The target is 5-formyltetrahydrofolate cyclo-ligase from Saccharomycetales.

Target sequence: MSSKQVFREGLKAVLSKIPAIELDKQSVAITNAVLPLVQQYQSVACYMNMDNSEVKTHDILRRLFLANKTVYLPRCTNTKVTGQISLRPNKKNHPHLTFHKMQSWEQVQNLTPQGKYKLKEPPEETPMPMPPQLDVILVPGVGFSLNGGKRIGHGAGFYDDFFQRYQLHHNGEKPLLIGIALKEQLIDDIPTADHDYSMDCIVVGDGSVHWFK

Starting minibinder: SREERRRRFRSILREILRKAGIDAGSSEESEFDEVFGAAESSSEDDPEEAFAAALGALLAERFGLSVLRRLAR

Predicted structure:
């Protein structure tokens, strides 16, 4: 158990106490700032928020479908289940994400909580092939730093693992990474390891947009 | 064992408090017992997760977001 794990749990407690109207206000501001940024792109990945601890993504997803984007949703899985190679030293199997193309907004609205984490995810049909093109990923996190676009994830390494897998399958190319953050999730500085990915852009709950190199 | 788990959690607690820049006092000692109680009464599946959740919540409520953020560094 690390100090980062205690931080994650403490911030989750803080975020769960944000009044619903304030969470809605920040989520609307983020939605309005994000949609223009992705307008020029066709394929967009966006997660579904689990609870009050995250930006609400429902309206982002709805508007992506209204704009006829190719929309991908993540599924939490494991290399033991999917048969995909391990990217972690000394681990044969580990958690990772697969991304699944959604056919319609209606399909997304009908998703039910599934699996160990009770997440609204695409059903496990088969291991999805790597998306052939993914222009933009809207990236969740627990904490973000505007100093270099750094991020602390939820601890399982899901997103950093996927970024690495994507690059392996696409000759080193990477999607545009846009972090979406509540104001309370901003941190002055985040130490990162070599395998941690930085965001290209962070959109904050006050509606501000921050680009990094 | 339960006794070994408590001893380990006390060691972890001291390191977390040191990193956050908090000197434990007698009032924190009673809240400290509550953190262990939450970890012990939680699901048997992950007492460490329950301990981290109780401690994180305590630090956030007692000392605020700025102190909690020191743990992310």
């Amino acid at each position: 158990m690390s100090s980062k794990q205690v931080f994650r749990e403490g911030l989750k407690a803080v975020l769960s106490k944000i009044p619903a109207i304030e969470l809605d206000k920040q989520s609307v501001a983020i939605t309005n700032a994000v949609l223009p940024l992705v307008q020029q792109y066709q394929s967009v990945a966006c997660y579904m928020n689990m609870d009050n601890s995250e930006v609400k993504t429902h309206d982002i997803l709805r508007r992506l479908f209204l704009a006829n984007k190719t929309v991908y949703l993540p599924r939490c899985t494991n290399t033991k289940v999917t048969g995909q190679i391990s990217l972690r030293p000394n681990k044969k199997n580990h958690p990772h994400l697969t991304f699944h193309k959604m056919q319609s907004w209606e399909q997304v609205q009908n998703l039910t909580p599934q699996g160990k984490y009770k997440l609204k995810e695409p059903p496990e049909e088969t291991p999805m092939p790597m998306p052939p093109q993914l222009d933009v990923i809207l990236v969740p996190g627990v904490g973000f730093s505007l100093n270099g676009g750094k991020r602390i994830g939820h601890g399982a390494g899901f997103y950093d693992d996927f970024f690495q897998r994507y690059q392996l399958h696409h000759n080193g190319e990477k999607p545009l990474l846009i972090g979406i953050a509540l104001k309370e999730q901003l941190i002055d500085d985040i130490p990162t390891a070599d395998h941690d990915y930085s965001m290209d852009c962070i959109v904050v709950g006050d509606g501000s947009v921050h680009w990094f190199k | 064992s339960r006794e070994e788990r408590r001893r380990r959690f006390r060691s972890i607690l001291r390191e977390i408090l040191r990193k956050a820049g908090i000197d434990a006092g007698s009032s924190e000692e009673s809240e400290f017992d509550e953190v262990f109680g939450a970890a012990e009464s939680s699901s048997e599946d992950d007492p460490e997760e329950a301990f981290a959740a109780a401690l994180g919540a305590l630090l956030a409520e007692r000392f605020g977001l700025s102190v909690l953020r020191r743990l992310a560094r």

All structures and binding effects described here were computed, and none was measured.

The first mutant combined L65V and L71I in the binder's fourth helix, and the predicted effect was strongly negative. L71 had rested against the target's S3, V6 and F7, with a backbone hydrogen bond to S3, while L65 only grazed target L11 and E184. The mutant could not be placed reliably. Both new side chains branch close to the backbone, which may have suited this helix poorly.

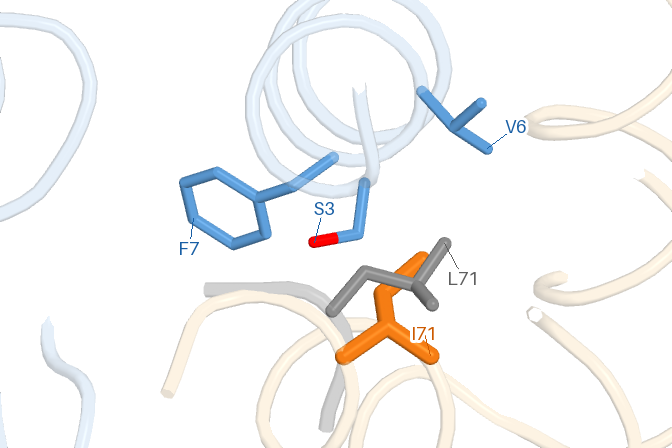
L71I beside target S3, V6 and F7, with the old side chain in gray, the new one in orange and target residues in blue. Here and below, any dashes link polar atoms that lie close in one sampled model; the description keeps to bonds found in a majority of the models.

E48W with R69L was heavily disfavored by the calculation, leaving no trustworthy binding pose. Binder R69 had hydrogen-bonded to the target backbone at E184 and L186, which a leucine side chain cannot do. E48 had only brushed target M1 and Q5, but the bulk of tryptophan could also have contributed.

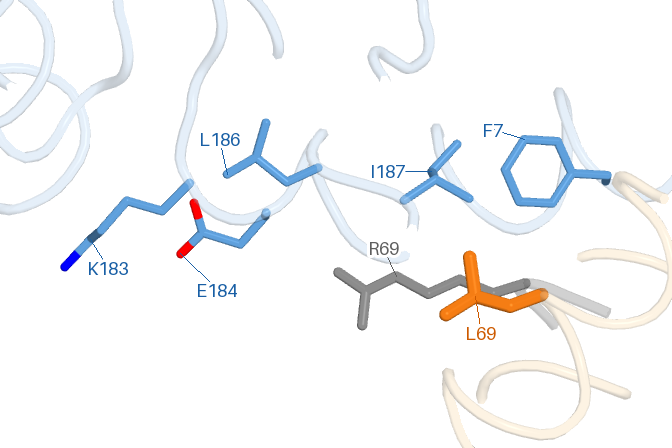
R69L with target F7, K183, E184, L186 and I187.

L68D on its own was expected to reduce affinity sharply. The leucine, in the fourth helix, had lain against target F7 and G10, and without it the binding pose became uncertain. An aromatic ring and a bare glycine offer little to compensate a buried charge, so aspartate was probably a poor match.

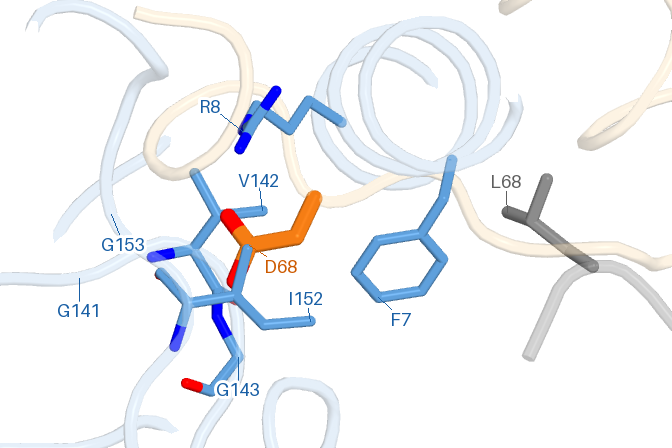
L68D laid onto the earlier design's pose, near target F7, R8, I152 and G153.

The pair L55M and R69F was predicted to be very harmful, and no dependable complex emerged. L55, in the binder's third helix, had packed against target V6. Methionine kept that position nonpolar but more flexible, while phenylalanine removed R69's capacity for hydrogen bonding. Either change could have been responsible.

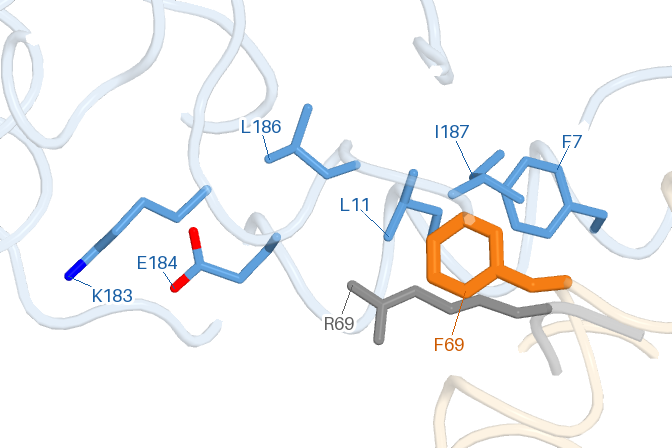
R69F laid onto the earlier design's pose, near target F7, E184, L186 and I187.

The calculation strongly disfavored A52S together with L68Y. Binder A52 had sat against target M1 and Q5, and L68 against F7 and G10. With no reliable pose to inspect, one can only infer that added polarity, or the size of tyrosine, disturbed these close fits.

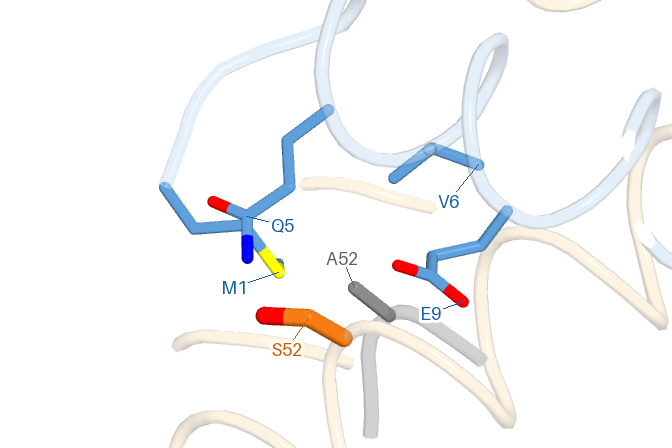
A52S laid onto the earlier design's pose, with target M1, Q5, V6 and E9.

L58F with A72L was expected to enhance affinity, and this mutant became the incumbent. Near the end of the fourth helix, A72 had touched target F7 and I187; leucine kept F7 and reached P191 in place of I187, plausibly filling that nonpolar patch better. Position 58 made no steady target contact before or after. Elsewhere, binder E49 no longer sat close to the like-charged target E9, and binder R69 lost its hydrogen bond to E184. Neither substitution was tested alone, so the credit could not be divided.

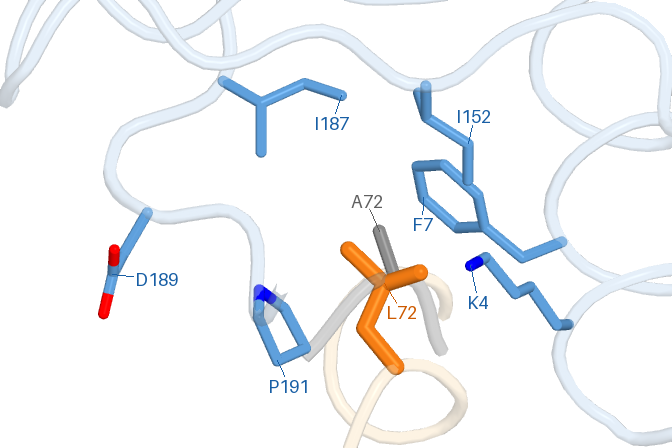
A72L with target K4, F7, I152, I187 and P191.

For G56D, the predicted effect was severely negative, and the pose was no longer well defined. This third-helix glycine had lightly touched target V6, E9 and G10. There may have been little room for a side chain, and aspartate would also have brought negative charge toward E9.

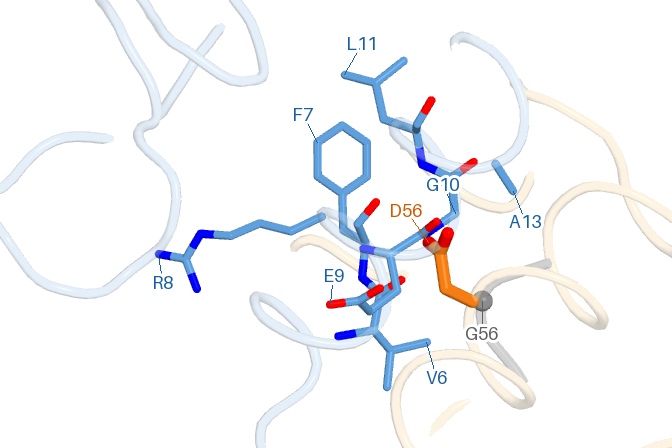
G56D laid onto the earlier design's pose, near target V6, E9 and G10.

R69L combined with the reversion L72A was predicted to do considerable harm. Binder L69 packed against target F7 and I187 but gave up arginine's hydrogen bond to the L186 backbone. Binder A72 still touched F7 but no longer reached P191. The new packing apparently did not make up for these losses.

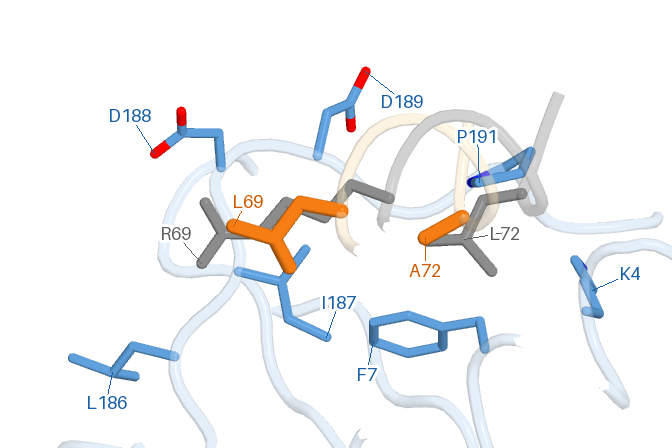
L72A and R69L with target F7, L186, I187 and P191.

A57P plus L72R was expected to reduce affinity greatly and gave no credible pose. Binder A57 had only skimmed target G10 and A13, but proline tends to disrupt a helix. Arginine, meanwhile, put a charge where leucine had met the nonpolar target F7 and P191.

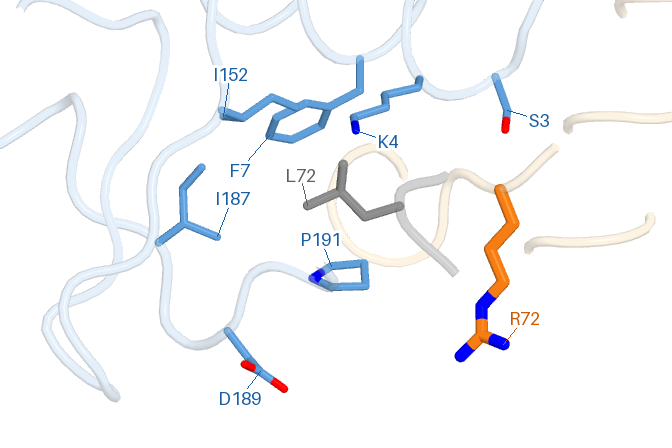
L72R laid onto the earlier design's pose, near target K4, F7, I187 and P191.

The mutant carrying F51E and L72M was also strongly disfavored by the calculation, with its placement unresolved. F51, in the third helix, had covered target M1, a hydrophobic contact that glutamate would struggle to replace. Methionine at 72 was the milder change chemically, but its own effect was not isolated.

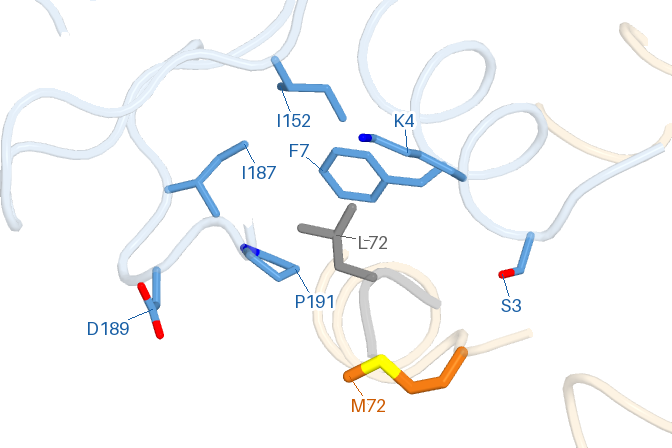
L72M laid onto the earlier design's pose, near target F7, I187 and P191.

E61D was predicted to be harmless but no improvement, so the incumbent stayed. Both acids at this third-helix position formed a salt bridge with target K17. The flexible lysine could presumably accommodate the shorter partner.

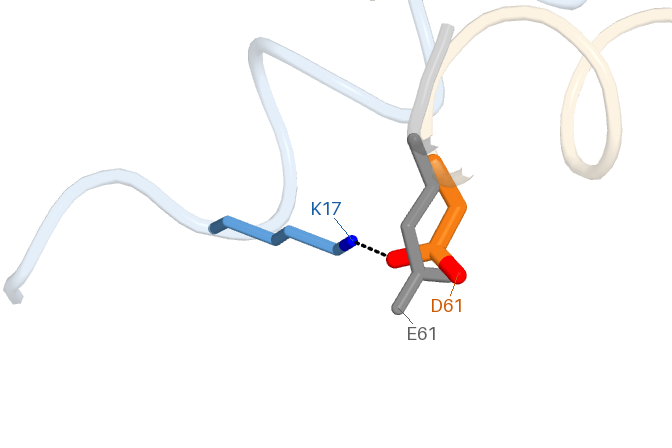
E61D with target K17.

E48Q with L59D had a large negative predicted effect and no convincing pose. Both positions lie in the third helix, where E48 had just reached target M1 and L59 just reached V6. Such faint contacts explained little, though aspartate may have upset the binder's own hydrophobic packing.

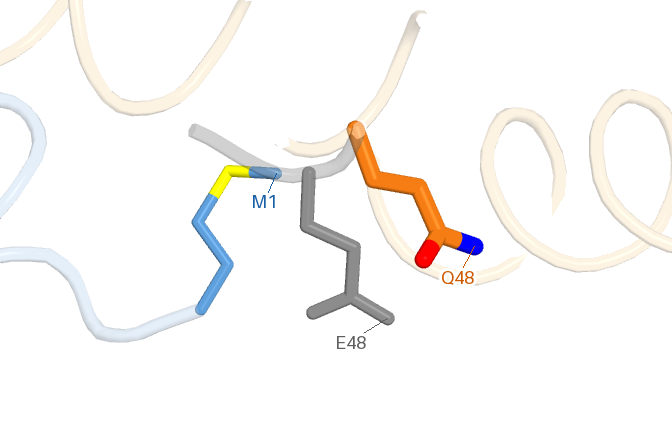
E48Q laid onto the earlier design's pose, with target M1.

Pairing I16N with G56Q was predicted to be highly harmful, and the complex could not be modelled with confidence. I16, in the binder's first helix, had packed against target S3 and V6, and asparagine offered less nonpolar surface. Glutamine, like aspartate before it, may have been too large for position 56.

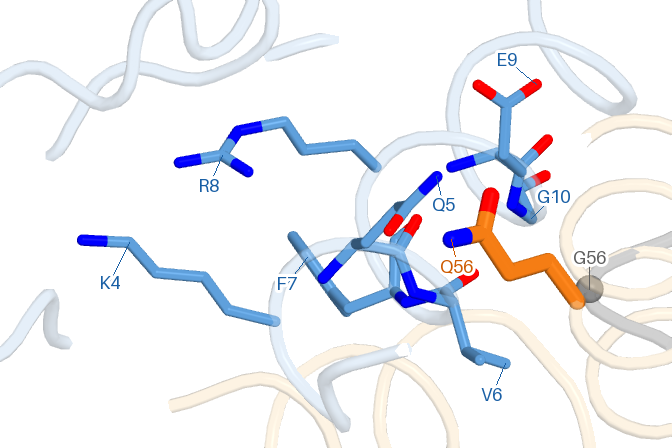
G56Q laid onto the earlier design's pose, near target V6, E9 and G10.

F63Y was favored by the calculation and was carried forward in the new incumbent. Neither ring made steady target contact from this third-helix position. However, binder L65 now packed against target L11, and binder R69 against F7. The added hydroxyl may have acted indirectly, by adjusting how the fourth helix sat.

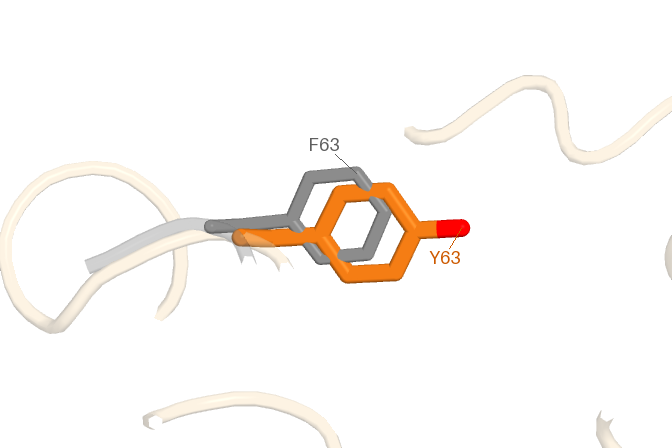
F63Y, with no target residue close enough to be drawn.

S26P with R69Q was predicted to be helpful, and both substitutions were kept. In the incumbent, R69 had packed against target F7 and I187 and formed a salt bridge with D188. Glutamine retained I187 and hydrogen-bonded to the D188 backbone instead, while binder L71 regained contact with F7. Position 26, in a binder loop, had no steady target contact either way, although proline might have stiffened the loop. Either substitution could have supplied the gain.

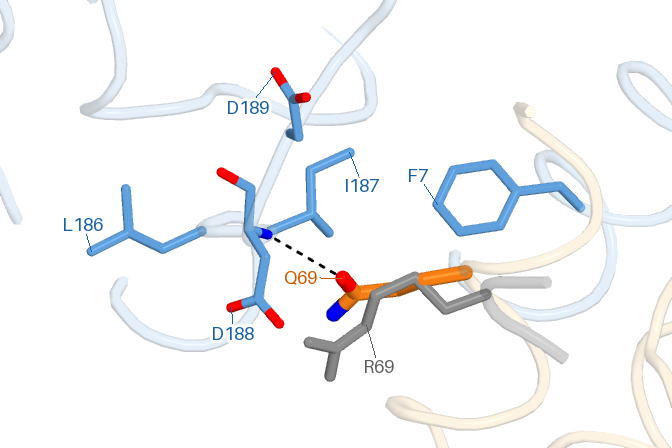
R69Q with target F7, L186, I187, D188 and D189.

That mutant was the best overall. It carried S26P, L58F, F63Y, R69Q and A72L, had a confidently modelled interface, and was expected to bind far better than the starting design.

Final sequence: SREERRRRFRSILREILRKAGIDAGPSEESEFDEVFGAAESSSEDDPEEAFAAALGAFLAERYGLSVLQRLLR

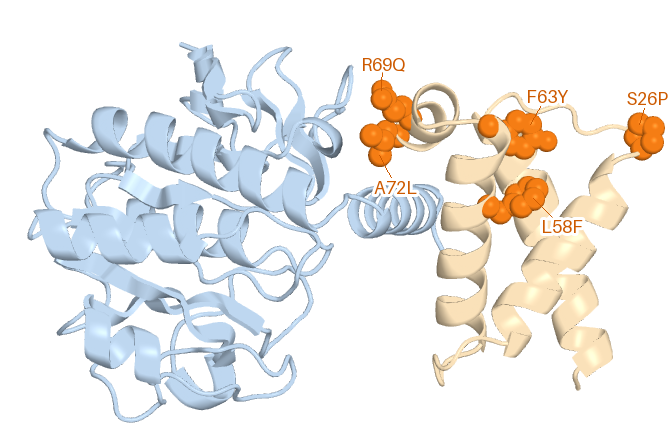
The whole final complex, with the target in pale blue, the binder in pale orange and side chains that differ from the start as orange spheres.

For this target, the predictions favor a largely nonpolar surface against its N-terminal helix. Binder L68, L71 and L72 surround target F7; I16, L55 and L71 meet V6; I12, F51 and A52 cover M1; and L65 reaches L11. Small residues appear to suit the close approach to target E9 and G10, as with binder A53, G56 and A60.

Polar partners complete the modelled interface: binder K19 hydrogen-bonds to target S3, either acid at 61 pairs with K17, and glutamine at 69 bonds to the backbone of the target loop at D188. Tyrosine is favored over phenylalanine at 63, despite making no steady target contact.

The clearest thing to avoid, according to the predictions, is aspartate at binder position 56 or 68. Nonpolar replacements at 69, charges at 51, 59 or 72, and proline at 57 also appeared in strongly disfavored mutants, but always alongside another substitution, so those warnings are less certain.